Designing a minibinder against a HicA family toxin

The target was a HicA family toxin from a type II toxin-antitoxin system of Myxococcota, and its sequence may represent one domain of the protein.

Target sequence: MTKKAKLLASIRNNPKDVRFDELVTVLEAVGFVRVRQSGSHAIYQHANHPLELVNLQATKDGKAKPYQVSQVIAVLDRCKLEL

The starting design was a helical minibinder of 94 residues: DKEFAREMKEAMLRTIKNMRNYGLDGARENYPIFMLLIDILEKRGGGISKEFDDLLAELRKAAESKDFGDEDYYDKLEKLVKKAMDAYFKAASQ

This is the structural model for those sequences.
């Protein structure tokens, strides 16, 4: 199991204790690329799933909000993206 | 084009659900996604039929009201998405 696969597994196991940069790391690791940036908001798109857009707003405390984690997990599952 | 129509309809309806169900922060976070989907749809399908073009313009106008706390706002968006994508599918199937 790779370092990033272990990170994703950790996020799934404890979704309430996730750092924002960890969430972005996993999102990028499965192939999402930042396609738009507006202040603290970044929109991510995957070439093989171009309509599965994810917007993440950076947090002041560096902790991902529960709905951000939930949305990322849901998009990974819907797209069947693995590490 | 039939695959695109189905996928776009699903993506738009899911984004509306996310705007509705995750409080004001969720609405604000998902609104730019919804507007980008409208832009993609216009780029791909603009001019395919007058019916579609009119419905897409109405959908964009309705979305821009940003009445995130109003259930009628979301109901209207869902109705317009369904109508616009039905019009798109009909035109693309000819």
């Amino acid at each position: 199991m790779t370092k990033k696969a272990k990170l994703l597994a950790s996020i799934r196991n404890n979704p309430k204790d996730v750092r924002f940069d960890e969430l972005v790391t996993v999102l990028e690791a499965v192939g999402f690329v930042r396609v738009r940036q507006s202040g603290s908001h970044a929109i991510y798109q995957h070439a093989n799933h171009p309509l599965e857009l994810v917007n993440l707003q950076a947090t002041k405390d560096g902790k991902a909000k529960p709905y951000q984690v939930s949305q990322v997990i849901a998009v990974l599952d819907r797209c069947k993206l693995e590490l | 084009d039939k695959e695109f129509a189905r996928e776009m309809k699903e993506a738009m309806l899911r984004t509306i659900k996310n705007m509705r169900n995750y409080g004001l922060d969720g609405a604000r976070e998902n609104y730019p996604i919804f507007m980008l989907l409208i832009d993609i749809l216009e780029k791909r399908g603009g001019g395919i039929s007058k019916e579609f073009d009119d419905l897409l313009a109405e959908l964009r106008k309705a979305a821009e009201s940003k009445d995130f706390g109003d259930e009628d706002y979301y109901d209207k968006l869902e109705k317009l998405v369904k109508k616009a994508m039905d019009a798109y599918f009909k035109a693309a199937s000819q």

The site on the target took in a loop (L51, E52, L53), strand residues (H41, I43, V54, N55, Q57), another loop residue (K65) and a helical surface (Y67, Q68, Q71, A74, R78). The binder faced it with helices 1 and 2. All structures and outcomes here were predicted by computer, not measured, and real binding may differ.

Each step mutated the current lead, meaning the best design so far, and was judged against it. The starting design was the first lead.

Step 1. R14Y/L36H changed both interface helices. In helix 1, R14 had formed a salt bridge with target E52 and rested against target R78, despite their shared positive charge. In helix 2, L36 had packed on target R36, I43 and L53. The variant ranked far worse and was dropped. Y14 hydrogen-bonded to R78 but had no charge to offer E52, while H36 still touched I43 and L53. Binder D39 gained a salt bridge to target R36, and binder D25 lost one to K65. Either the missing E52 pairing or a polar ring on a hydrophobic patch could have been responsible.

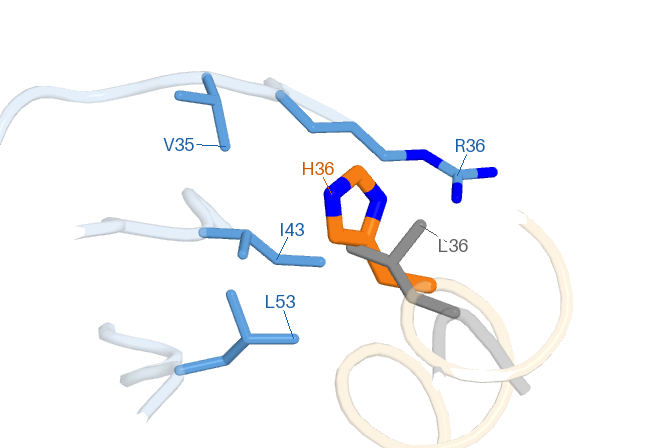
L36H near target V35, R36, I43 and L53, with the old side chain in gray, the new one in orange and target residues in blue. Dashes in these pictures mark polar contacts in a single prediction; a bond that most other predictions lack is treated as absent in the text.

Step 2. E7K/Y22N altered helix 1, where E7 had only grazed target L51 and Y22 had lain against target Y67. Predicted binding was stronger, and this design became the current lead. K7 and N22 kept much the same contacts as their predecessors. Elsewhere, the hydrogen bond to Y67 passed from binder E29 to binder N30, D39 paired with target R36, and D25 lost its salt bridge to K65. The smaller residue at 22 may have let its neighbours settle differently around Y67, but neither mutation was tested alone.

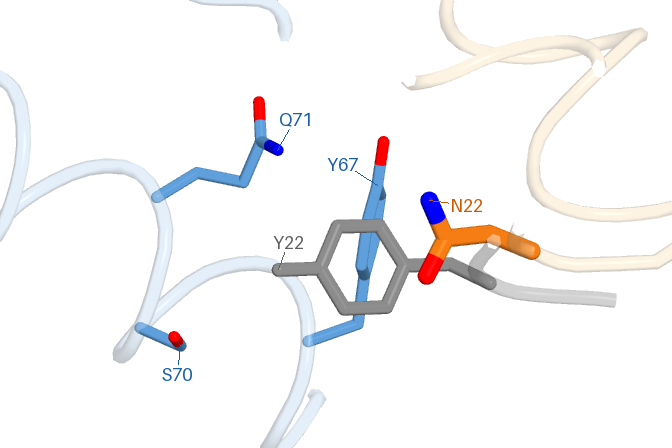
Y22N beside target Y67, S70 and Q71.

Step 3. R14L replaced only the arginine that paired with target E52 and lay against R78. It scored below the current lead and was not kept. Leucine made no salt bridge and scarcely reached R78. Pairing with E52 therefore seemed to be worth more than any relief from separating the two arginines, which would also account for part of the loss in step 1.

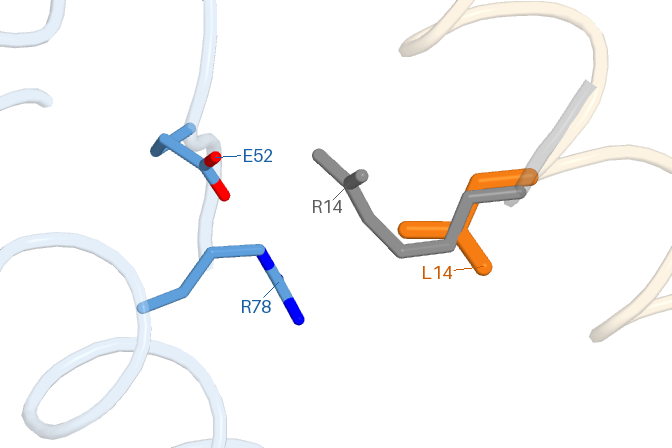
R14L with target E52 and R78.

Step 4. N22Y/E29D restored the tyrosine at 22 and shortened the acid at 29, in helix 2. Both old residues had touched target Y67, and E29 also had a salt bridge to K65 and a backbone hydrogen bond to N55. The ranking hardly moved, so the lead stayed. Y22 packed on Y67, and D29 kept the K65 and N55 links while hydrogen-bonding to Y67 and Q68. Binder N30 lost its bond to Y67. The new bonds may simply have replaced the old one, or the two mutations may have offset each other.

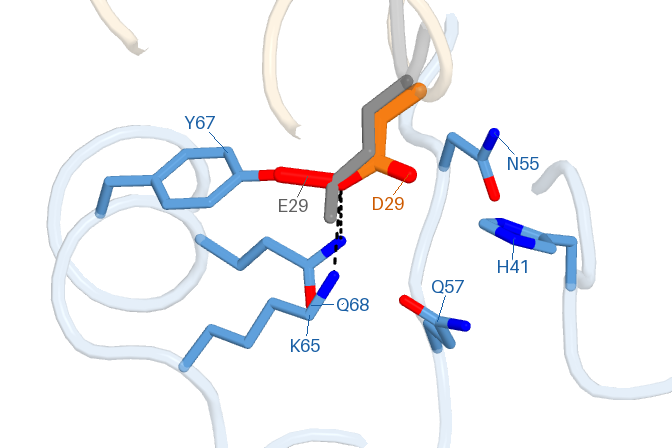
E29D among target N55, K65, Y67 and Q68.

Step 5. R14Y/I40V exchanged the partner of target E52 for tyrosine and trimmed I40, a helix 2 residue that had packed on target L51. This pair was expected to hurt badly and was discarded. Y14 again bonded to R78 and left E52 unpaired, while V40 only brushed L51. Contacts around Y67 were reshuffled, and binder D39 lost its salt bridge to target R36. Every replacement of R14 had now accompanied a decline, pointing to the E52 salt bridge, although thinner cover over L51 may have added to this one.

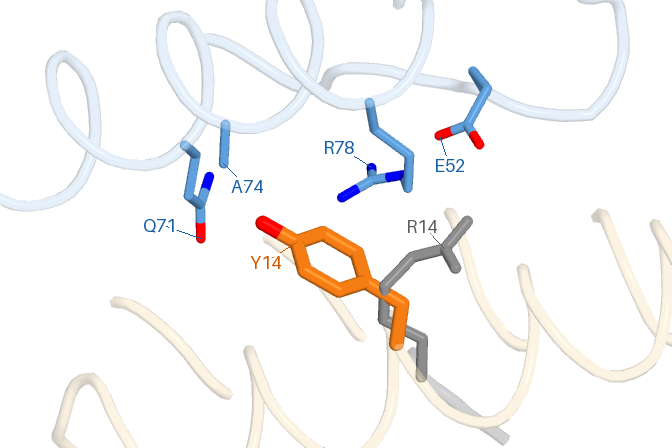
R14Y with target E52, Q71, A74 and R78.

Step 6. E29N put a shorter, neutral amide in place of the glutamate that had paired with target K65, touched Y67 and bonded through its backbone to N55. The design ranked better and took over as the current lead. N29 kept that backbone bond, added hydrogen bonds to the N55 backbone and to H41, and packed on H41, N55 and Y67. Binder D25 took up K65 and bonded to Y67, and binder N18 met Q71, while the N30 link to Y67 and the D39 link to target R36 disappeared. An amide can both donate and accept hydrogen bonds, which probably suited the exposed backbone of the target strand.

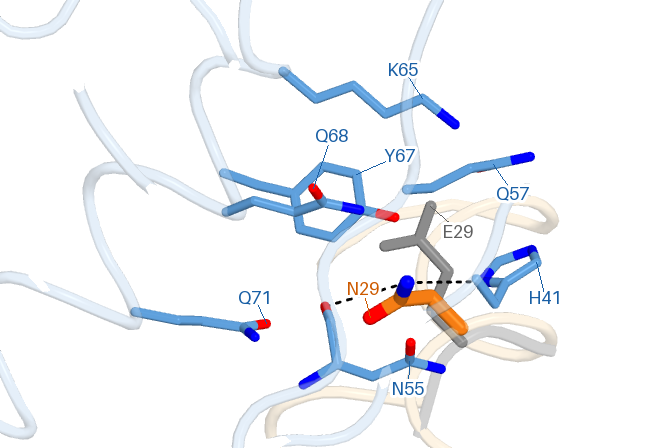
E29N among target H41, N55, Q57, K65 and Y67.

Step 7. D25W/I33L changed two residues of helix 2. D25 had held target K65 by a salt bridge and Y67 by a hydrogen bond, and I33 had sat on L53, V54 and N55. Predicted binding weakened, and the lead was retained. W25 lay against K65 and Y67 without either polar link, whereas L33 kept the isoleucine's contacts and also reached I43. Binder N18 and N30 lost hold of Q71, and N29 stopped packing on H41. The tryptophan looked the likelier cause, though this step could not separate the two.

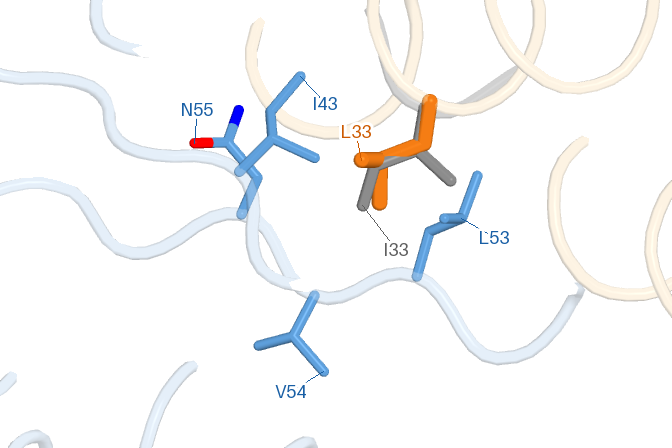
I33L against target I43, L53, V54 and N55.

Step 8. F52V shrank a residue in binder helix 3 that had no consistent contact with the target. The variant scored level with the current lead and was not adopted. Valine made no lasting contact either, so the position probably had little bearing on the interface.

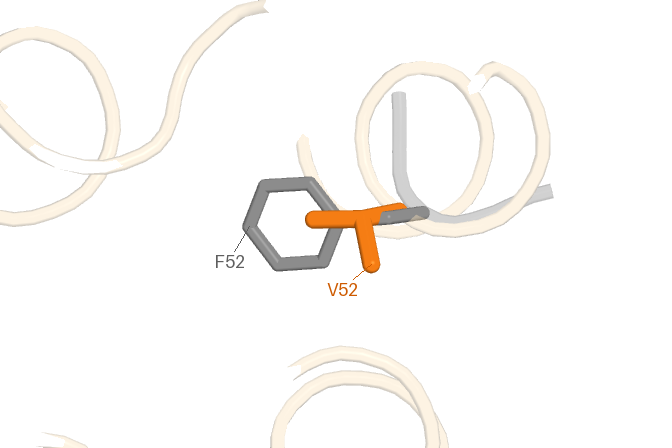
F52V, with no target residue close enough to be drawn.

Step 9. M8E placed an acid in helix 1, where methionine had packed on target L51. Predicted binding was essentially unchanged, and M8 stayed. E8 still leaned on L51. The methylene groups of glutamate can supply some nonpolar surface while its charge points toward water, which may explain the tolerance.

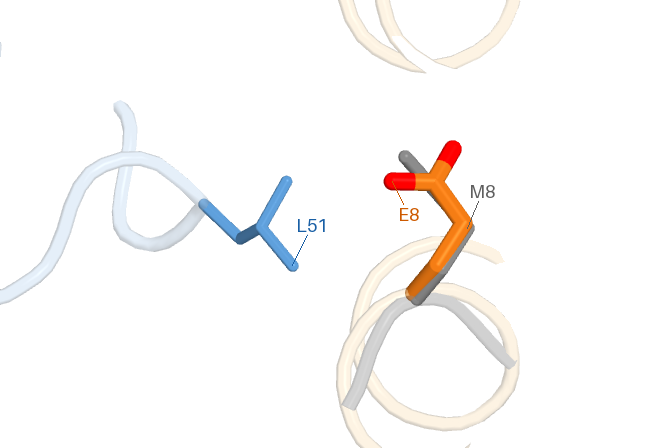
M8E next to target L51.

Step 10. N29D swapped amide for carboxylate at the residue that had bonded to target H41 and N55 and packed on Y67. It ranked worse, so N29 remained. D29 kept its own backbone bond to N55, paired with K65 and bonded to Y67 and Q68, but lost H41 and the bond to the N55 backbone. Binder D25 gave up its polar links to K65 and Y67, and N18 left Q71. The two side chains are almost the same size, so chemistry probably decided the matter: aspartate lacks the amide's donor and, like the original glutamate, may have competed with D25 for K65.

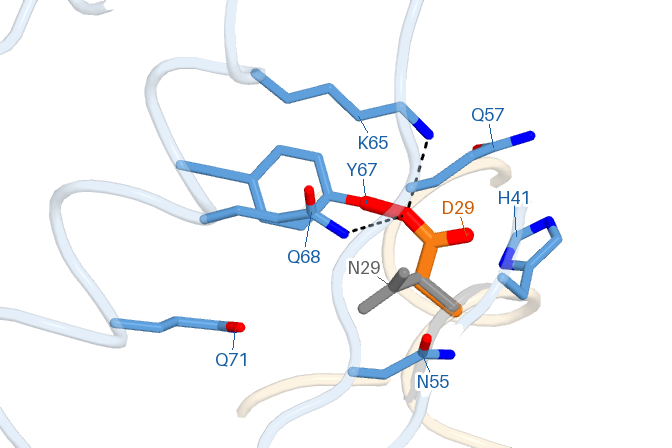
N29D among target H41, N55, K65, Y67 and Q68.

Step 11. M8R/L37N put polar side chains at two positions facing the target loop. M8 had touched L51, and L37, in helix 2, had covered both L51 and L53. The design scored far below the current lead and was set aside. The complex could not be modelled with confidence, so no new contacts could be read. Since position 8 had already tolerated a charge, the loss of leucine at 37 was the more plausible cause, but arginine at 8 was never tried alone.

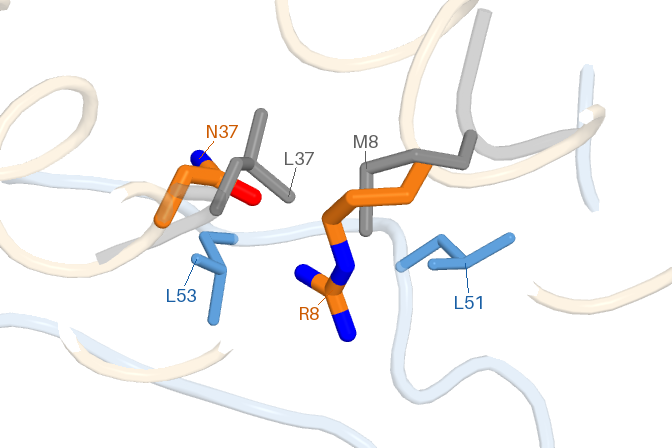
L37N and M8R with target L51 and L53.

Step 12. N18Y/P32A enlarged a helix 1 residue that had packed on target Q71 and removed a helix 2 proline that had lightly touched I43 and N55. The pair was expected to help and was carried forward as the current lead. Y18 packed on Q71, A32 just brushed N55, and binder N29 let go of H41. These contacts did not clearly explain the gain. Tyrosine offers a broader surface and alanine favors a regular helix more than proline does, so either could have contributed.

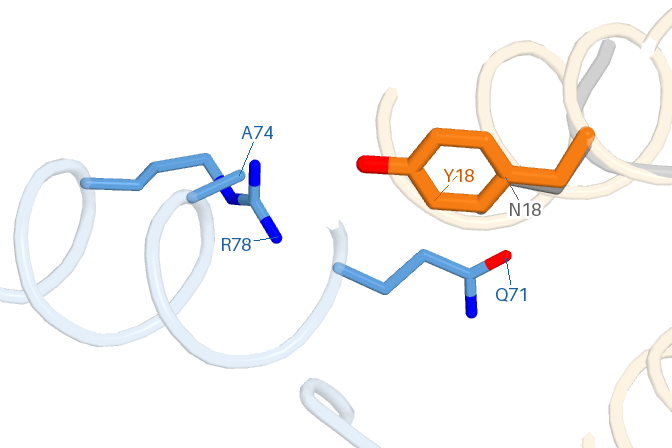
N18Y with target Q71, A74 and R78.

Step 13. D25E/I33M lengthened the aspartate that had engaged target K65 and Y67, and put a flexible chain in place of the isoleucine on L53, V54 and N55. Predicted binding was much weaker, and neither mutation was kept. E25 preserved the salt bridge to K65 but lost Y67 altogether, while M33 touched the same residues as before. As in step 7, losing the hydrogen bond from position 25 to Y67 went with a decline. Aspartate's short reach may matter, although a poor fit of methionine could not be excluded.

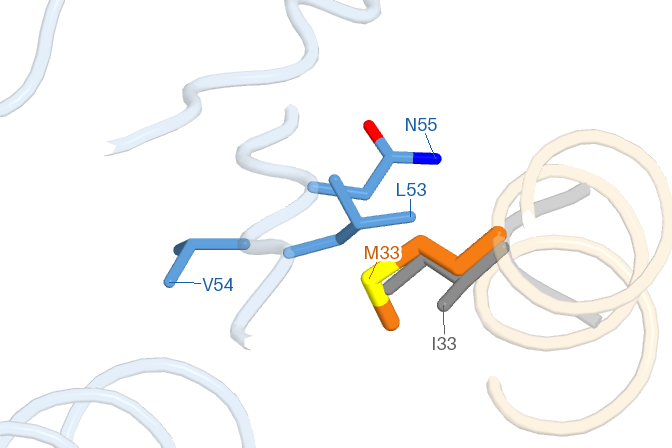
I33M against target L53, V54 and N55.

Step 14. I33V removed one carbon from the side chain resting on target L53, V54 and N55. It ranked about the same, leaving the lead in place. V33 packed only on L53, which suggested that nonpolar contact with that leucine mattered more than reaching V54 and N55.

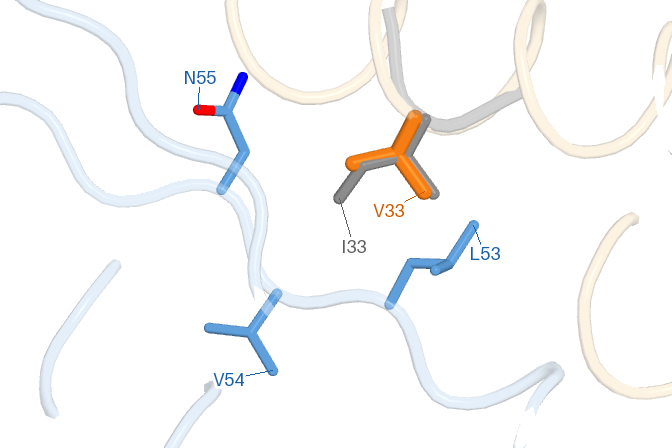
I33V with target L53, V54 and N55.

Step 15. I33L, this time alone, moved the branch point of the same isoleucine over target L53, V54 and N55. It was expected neither to help nor to hurt, and I33 stayed. L33 kept those contacts and added I43, with no evident benefit. Although the lead had changed since step 7, this result pointed more firmly to D25W as the source of that earlier loss.

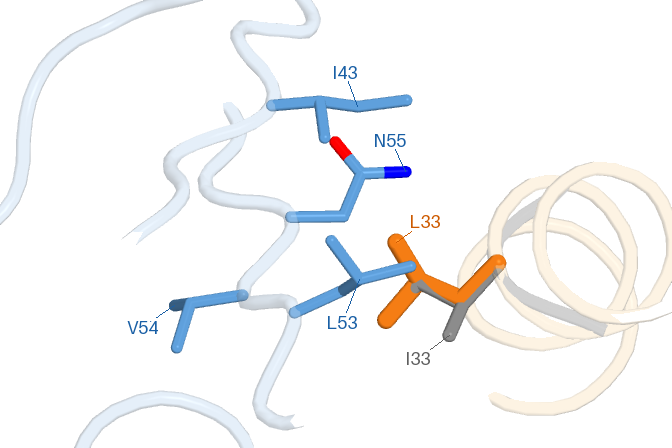
I33L with target I43, L53, V54 and N55.

Step 16. N30S shortened a helix 2 residue that had hydrogen-bonded to target Q71. The variant scored on a par with the current lead and was not taken up. Serine made only slight contact with Q71, so the bond appeared dispensable, perhaps because water could satisfy the same polar groups.

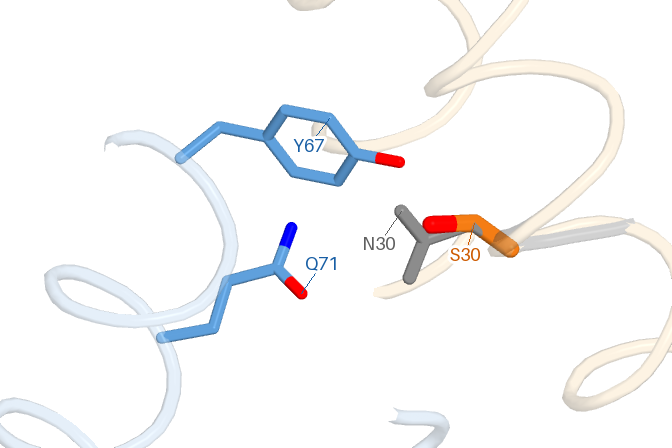
N30S near target Y67 and Q71.

Step 17. N30L/L37Y replaced the asparagine bonded to target Q71 and the leucine covering L51 and L53. The design ranked much worse and was rejected. L30 found no stable partner, while Y37 packed on both target leucines and bonded to the L51 backbone. Binder M19 reached Y67, but N29 lost Y67 and I33 lost V54. Because the Q71 bond had seemed dispensable, the bulky tyrosine may have pushed helix 2 out of place, though leucine at 30 could have carried its own cost.

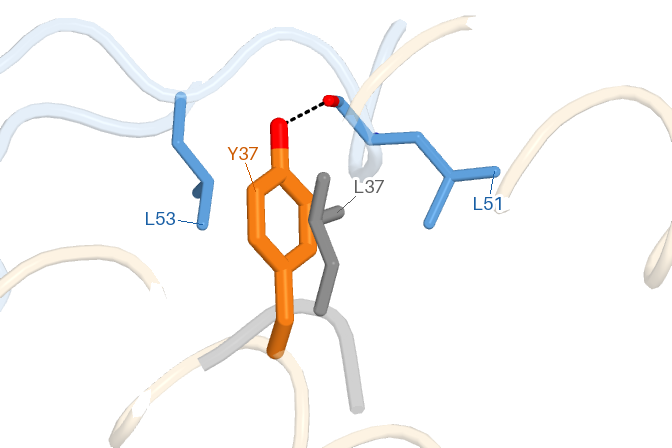
L37Y against target L51 and L53.

Step 18. I33H introduced a polar ring where isoleucine had packed on target L53, V54 and N55. Predicted binding was far weaker, and the lead stood. H33 touched only L53, and binder N29 regained its bond to H41 while losing Y67. Valine had given up the same V54 and N55 contacts harmlessly, so the likelier problem was the polarity or rigid shape of histidine against this hydrophobic patch.

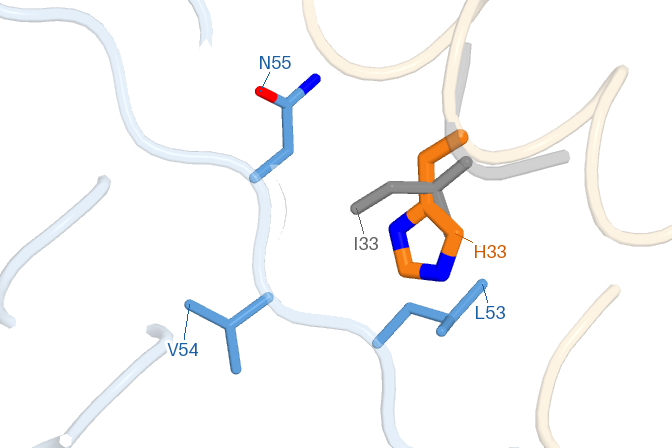
I33H with target L53, V54 and N55.

The best design overall was the lead from step 12, carrying E7K/N18Y/Y22N/E29N/P32A. It ranked far better than the starting design, and its interface was predicted with confidence.

Final sequence: DKEFARKMKEAMLRTIKYMRNNGLDGARNNYAIFMLLIDILEKRGGGISKEFDDLLAELRKAAESKDFGDEDYYDKLEKLVKKAMDAYFKAASQ

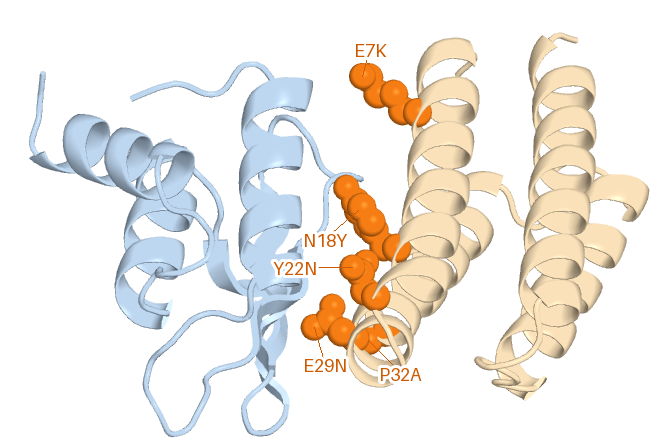
The final complex, with the target in pale blue, the binder in pale orange and side chains that differ from the start as orange spheres.

Against this target, the predictions favored nonpolar cover for the loop leucines L51 and L53, supplied by binder F4, M8, I33, L36, L37 and I40. Position 33 did equally well with isoleucine, leucine or valine, but poorly with histidine. Leucines at 36 and 37 and isoleucine at 40 were the safest choices, although their replacements were only tested in pairs. Position 8 tolerated glutamate.

Around that patch, the predictions favored arginine at 14 for target E52, aspartate at 25 for target K65 and Y67, and asparagine at 29 for the backbone of target N55. K7 with N22, and Y18 with A32, were favored as pairs, while position 30 accepted serine. They argued against removing the charge at 14, enlarging 25, placing an acid at 29 beside D25, and putting polar or bulky side chains over the target's L53.